# Design review: a nanobody against an SsgA family regulator

The target was an SsgA family sporulation/cell division regulator from Pseudonocardiales.

Target sequence: MNGDTGDTVAQDMFALLHQAAAPVVTRWSYSSADPYAVKVAIQGRGKRWVEWIMARDLLVAGLSGPNGIGDVRVRPERTHDWDVVLIEICSPDGQALLEVDLDLMQHFVDATLEAVPLGGESAAVDMDAEIEKITRSCAG

Starting nanobody: QLQLVESGGGLVQAGGSMRLSCAASRNIVTIMMTWHRQAPGKQRELVAKIFLDLPFYADSVKGRFTISRDNTKNTVYLQMNSLKVEDTAVYYCAADDRSTIEYYWGQGTQVTVSS

The site on the target included a largely nonpolar strand surface (F14, A15, L16, A22, P23), a loop running from T79 to W82, and the acidic residues E77, E99, D101 and D103. Numbering is sequential along each chain, with no antibody scheme applied.

All structures and binding effects described here were predicted by computation, and none was measured. Each step made one replacement in the nanobody and was compared with the reference, the best design up to that point.

## Around target T79, E77 and E99, and the edge of CDR2

Step 1 was M32L in CDR1, where methionine rested against target T79 and W82. The variant scored below the starting design, which remained the reference. No reliable binding pose emerged, so the cause is uncertain, but the shorter, branched leucine may have followed the loop less well than flexible methionine.

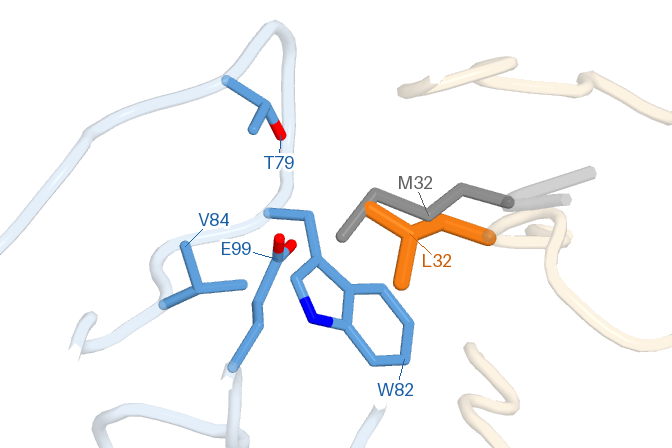
M32L beside target T79, W82, V84 and E99, with the old side chain in gray, the new one in orange and target residues in blue. Dashes in these pictures mark polar contacts in a single prediction; the discussion ignores those that don't recur across predictions.

Step 2, R98L, changed a CDR3 arginine that formed salt bridges with target E77 and E99 and lay against T79 and E99. It scored far below the reference. The complex could not be modelled with confidence, but leucine has no charge to offer these glutamates, which probably explains the drop.

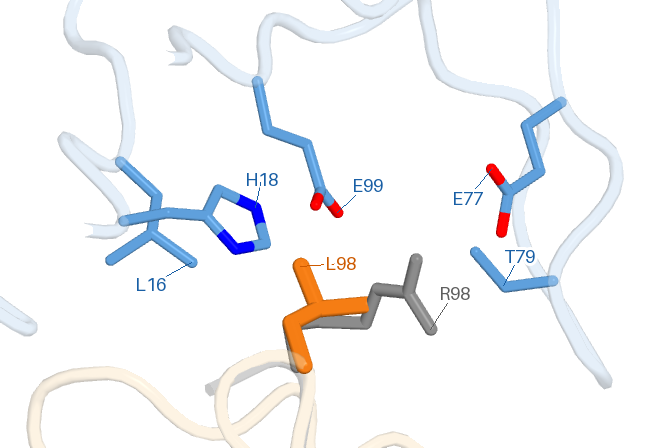
R98L, overlaid on the earlier design's pose, with target L16, H18, E77, T79 and E99.

In step 3, F56G removed a CDR2 phenylalanine that had no persistent contact with the target. This design scored above the reference and took its place. Glycine made no lasting contact either, and binder K49 lost its hydrogen bond to the backbone of target D81. The contacts do not explain the gain, though losing the ring or freeing the backbone may have let CDR2 settle differently.

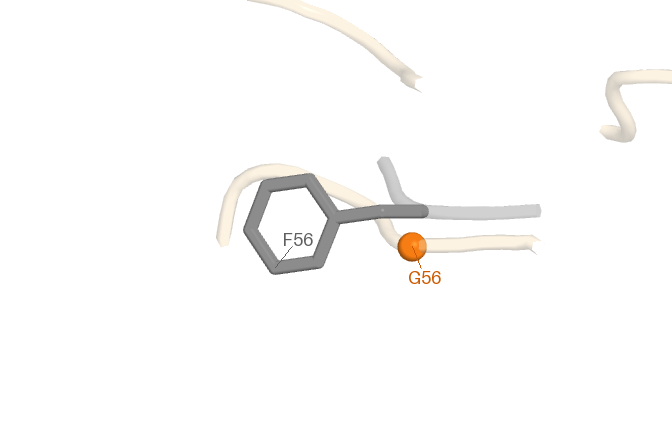
F56G, with no target residue near enough to be drawn.

Step 4 introduced R98H in place of the arginine paired with target E77 and E99. The result was a score far below the new reference. Its pose was uncertain; histidine is shorter and mostly uncharged at neutral pH, so it was presumably a poor partner for the carboxylates.

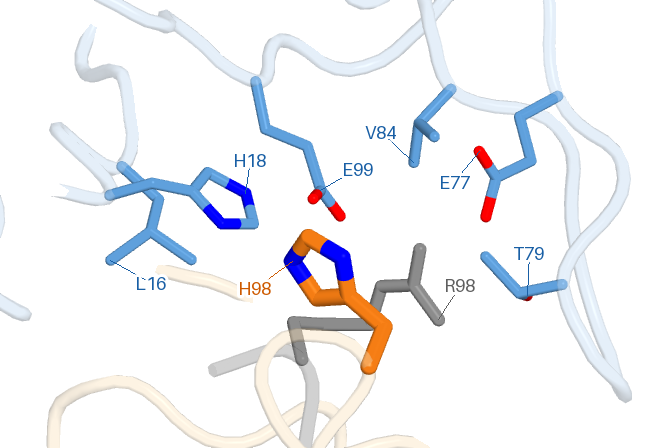
R98H, overlaid on the earlier design's pose, with target L16, H18, E77, T79, V84 and E99.

Step 5, I101R, changed a CDR3 isoleucine that did not consistently touch the target. It scored above the reference and was carried forward, giving F56G+I101R. The new arginine formed a salt bridge with target E77, already a partner of binder R98. A long, positive side chain apparently let an idle position take advantage of the acidic patch.

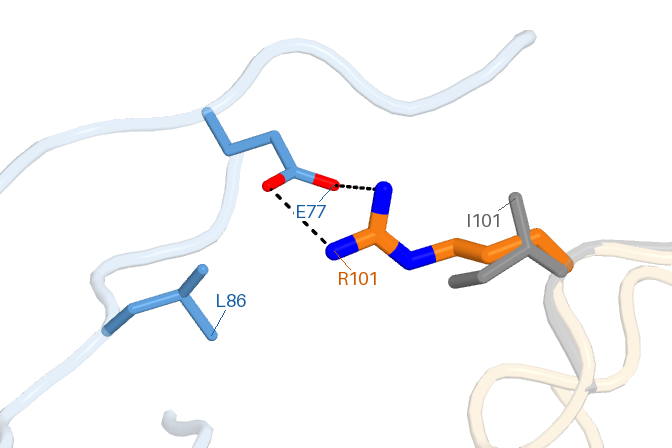
I101R with target E77 and L86.

## CDR3 at the target loop and neighboring glutamates

Step 6 was Y103E, at a tyrosine that leaned on target H80 and hydrogen-bonded to D81. It scored below the reference. Glutamate hydrogen-bonded to target H80 but lost the contact with D81. Binder K49 traded a salt bridge to target D101, present in the reference, for a bond to the D81 backbone, and binder R98 gained contact with target L16. Removing the ring and placing a negative charge near an aspartate were both plausible costs.

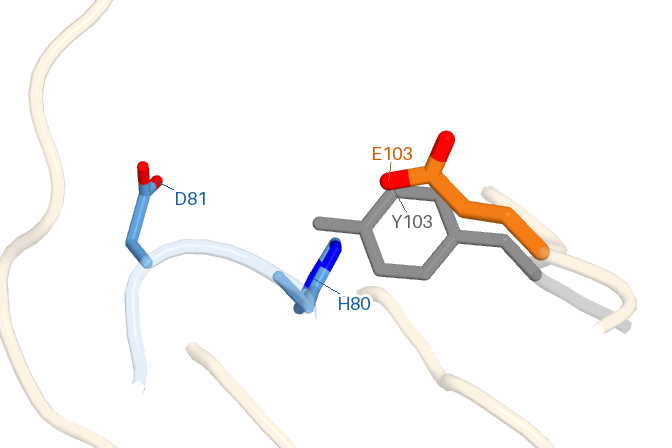
Y103E with target H80 and D81.

Step 7 repeated R98H, now with binder R101 present; R98 still bridged target E77 and E99. Again the score fell far below the reference. Histidine kept the packing against target T79 and E99 and hydrogen-bonded to E99, but formed no salt bridge, and binder K49 lost its own with target D101. Packing and hydrogen bonding seemed unable to substitute for the charge.

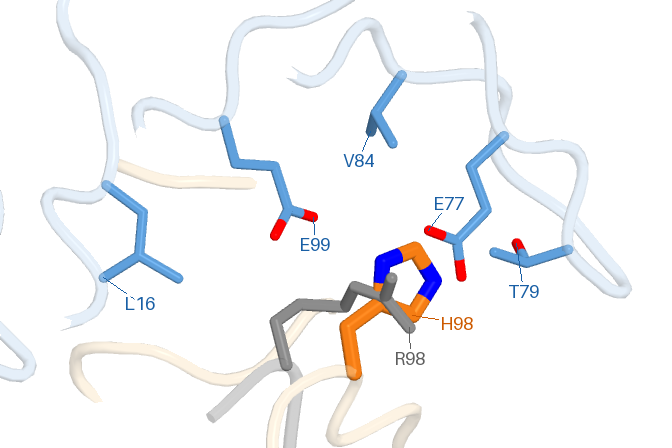
R98H with target L16, E77, T79, V84 and E99.

In step 8, R98Y exchanged the same glutamate-bound arginine for tyrosine. This variant also scored far below the reference. It gave no dependable pose, but the result suggested that a large, neutral hydrogen-bond donor could not do the arginine's job.

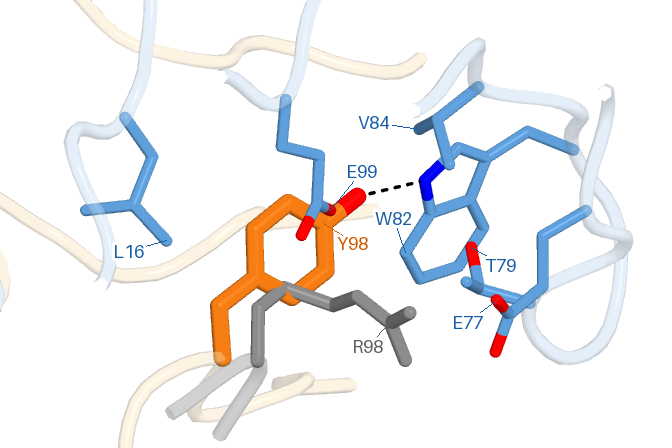
R98Y with target L16, E77, T79, W82, V84 and E99.

## The surfaces at target L16 and H80

Step 9, T30F, altered a CDR1 threonine that sat against target L16 and A22. The design scored below the reference. Phenylalanine kept target L16 and reached H18 and A21, but gave up A22, while binder K49 lost its salt bridge to target D101. The bulky ring may have shifted the nanobody enough to outweigh its added local contact.

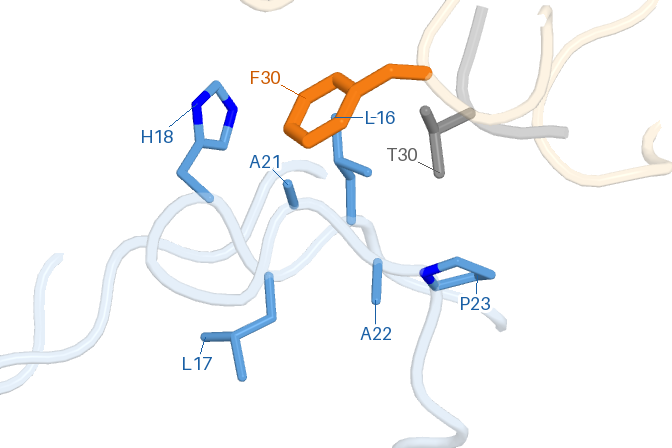
T30F with target L16, L17, H18, A21, A22 and P23.

Step 10 made Y103H at the tyrosine contacting target H80 and D81, and scored below the reference. Histidine still lay against target H80 but made no hydrogen bond to D81. Since Y103E also lost that bond, the reach of the tyrosine hydroxyl probably mattered.

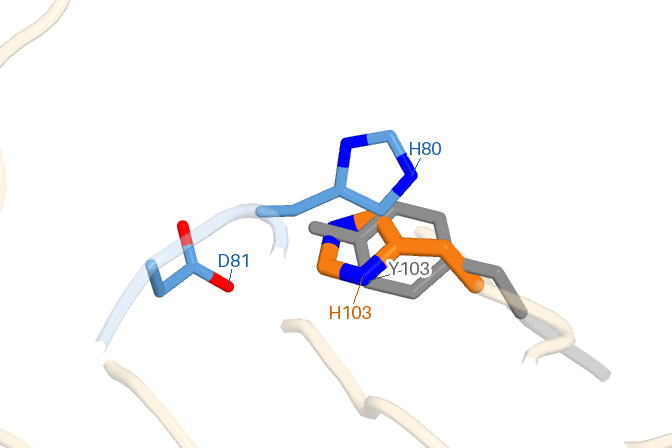
Y103H with target H80 and D81.

## CDR2 across target F14, W82 and D101

Step 11 was L52Y, at a leucine nestled against target F14, A15 and L16. It scored far below the reference. Tyrosine touched target F14 and P23, leaving A15 and L16. Nearby, binder T30 moved from target A22 to A21, binder D53 met target F14, and binder K49 and F51 lost their contacts with target D101 and E99, respectively. The ring seemed too large for leucine's place and appeared to displace its neighbors.

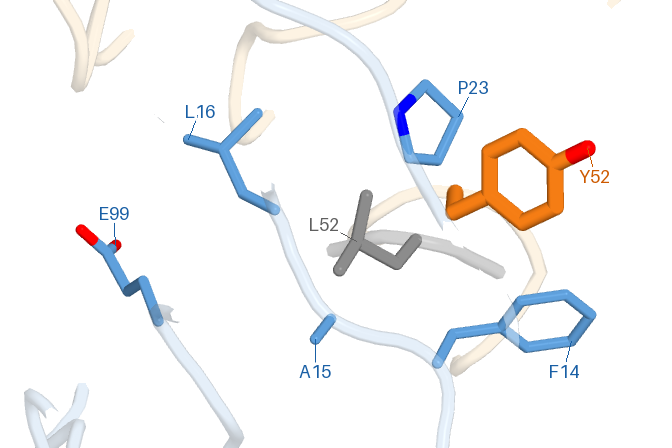
L52Y with target F14, A15, L16, P23 and E99.

In step 12, K49Q replaced a lysine that ran along target W82 and formed a salt bridge with D101. The score came out far below the reference, and the nanobody could not be placed reliably. Glutamine is polar but shorter and neutral, making the loss of the ion pair a likely cause.

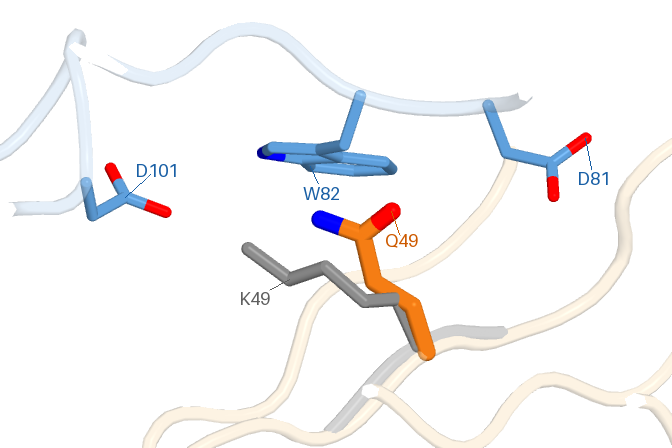
K49Q, overlaid on the earlier design's pose, with target D81, W82 and D101.

Step 13, L52W, returned to the leucine on target F14, A15 and L16. It scored below the reference, though less severely than L52Y. Tryptophan likewise touched only target F14 and P23; binder D53 gained target F14, and binder F51 lost target E99. Neither aromatic residue reproduced leucine's fit, but the binder K49 salt bridge survived here, which may account for the smaller penalty.

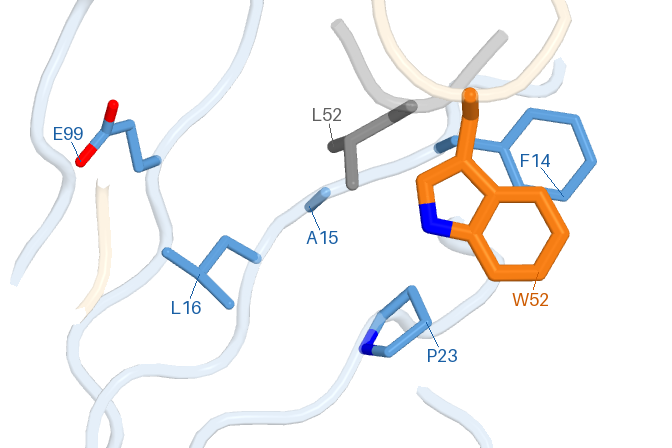
L52W with target F14, A15, L16, P23 and E99.

Step 14 introduced K49F at the lysine contacting target W82 and D101. This design scored far below the reference and yielded no trustworthy pose. Phenylalanine could in principle pack against tryptophan, but it cannot pair with aspartate. Together with K49Q, this pointed to a need for lysine's charge and flexible reach.

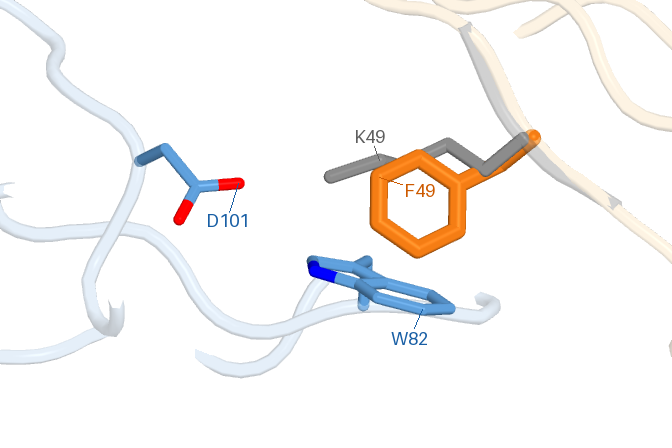
K49F, overlaid on the earlier design's pose, with target W82 and D101.

Step 15 was L54N, where leucine lay against target D101 and L104. The variant scored above the reference, which became F56G+I101R+L54N. Asparagine kept the contact with target L104 and added hydrogen bonds to target D101 and D103. Farther away, binder T34 gained a hydrogen bond to target D81, and binder D96 regained one to the backbone of target H80. An amide probably suited this acidic edge because it could bond to carboxylates that leucine could only cover.

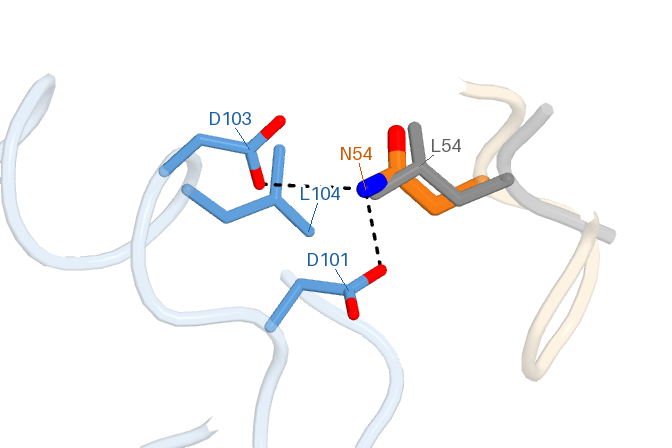
L54N with target D101, D103 and L104.

## The target loop from T79 to D81

In step 16, D96L changed the CDR3 aspartate that hydrogen-bonded to the backbone of target H80. It scored far below the updated reference. No convincing pose was obtained, but a leucine side chain cannot make that bond, so an anchor on the loop was probably lost.

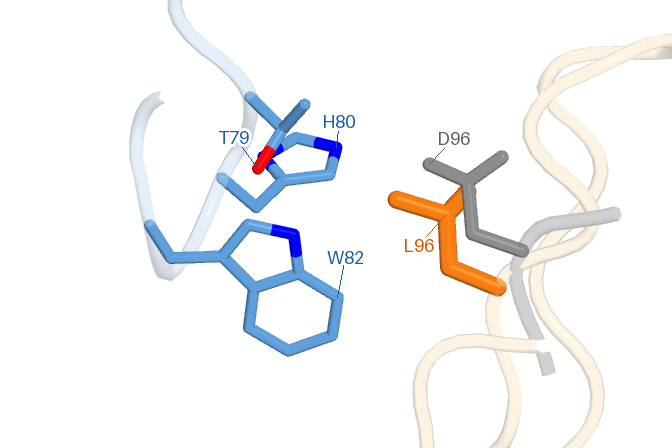
D96L with target T79, H80 and W82.

Step 17 repeated R98Y on this reference, in which the arginine still paired with target E77 and E99 and touched T79. Once more it scored far below. Tyrosine lay instead against target L16, H18 and A21. Binder R101 picked up a salt bridge to target E99 and binder D96 a hydrogen bond to target T79, but binder T34 and H36 both lost hold of target D81. A nearby arginine could thus take over a glutamate, seemingly without restoring the arrangement that R98 supported.

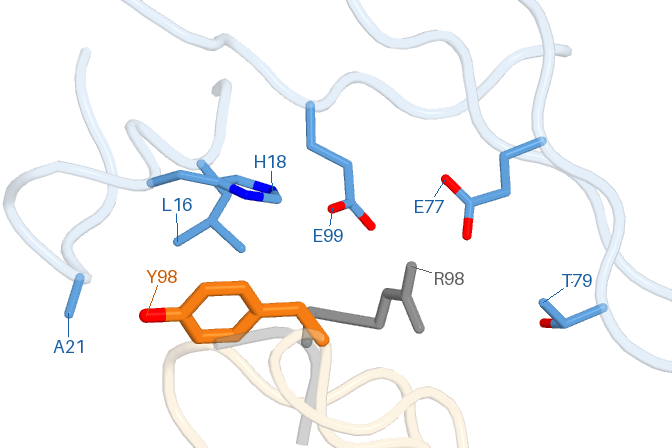
R98Y with target L16, H18, A21, E77, T79 and E99.

Step 18, T34K, replaced a CDR1 threonine that touched and hydrogen-bonded to target D81. It scored about level with the reference and was not kept. Lysine formed a salt bridge with target D81 and a hydrogen bond to the T79 backbone, and binder L46 also reached D81. However, binder Y103 lost its contacts with target D81, and binder D96 lost its bond to the target H80 backbone. The gains and losses appeared to cancel.

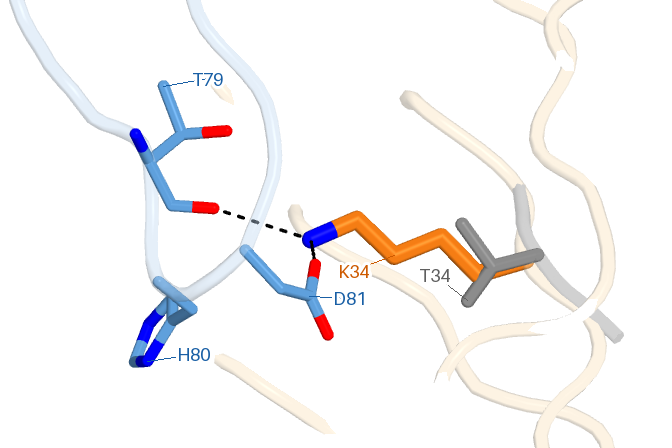
T34K with target T79, H80 and D81.

## The whole interface

The best design was F56G+I101R+L54N, from step 15. It scored far above the starting nanobody, and its interface was predicted with confidence.

Final sequence: QLQLVESGGGLVQAGGSMRLSCAASRNIVTIMMTWHRQAPGKQRELVAKIFLDNPGYADSVKGRFTISRDNTKNTVYLQMNSLKVEDTAVYYCAADDRSTREYYWGQGTQVTVSS

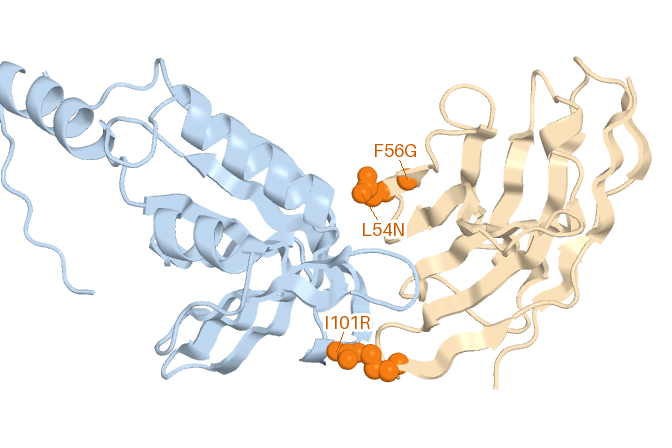
The final complex, with the target in pale blue, the binder in pale orange and the side chains that differ from the start as orange spheres.

The predictions favored long, positive side chains facing the target's acidic strands: binder R98 at target E77 and E99, binder R101 at target E77, and binder K49 at target D101, alongside W82. Every replacement tried for R98 or K49 carried a large predicted penalty. At the acidic edge formed by target D101 and D103, asparagine was preferred to leucine at binder position 54.

On the target loop, the models favored a hydrogen-bond network, with binder D96 on the backbone of target H80 and binder T34, H36 and Y103 on target D81. Leucine at binder position 96 and glutamate or histidine at 103 were disfavored, and lysine at 34 brought no net benefit. Beside target W82, methionine did better than leucine at binder position 32.

On the nonpolar strands, the predictions favored moderate size at binder T30 and L52, and disfavored the aromatic replacements tried there. Binder V29 and F51 also covered this surface but were never varied. At binder position 56, outside the direct contacts, glycine was preferred to phenylalanine for reasons that remained unclear. Overall, new contacts were predicted to help when they left the existing salt bridges and loop hydrogen bonds in place.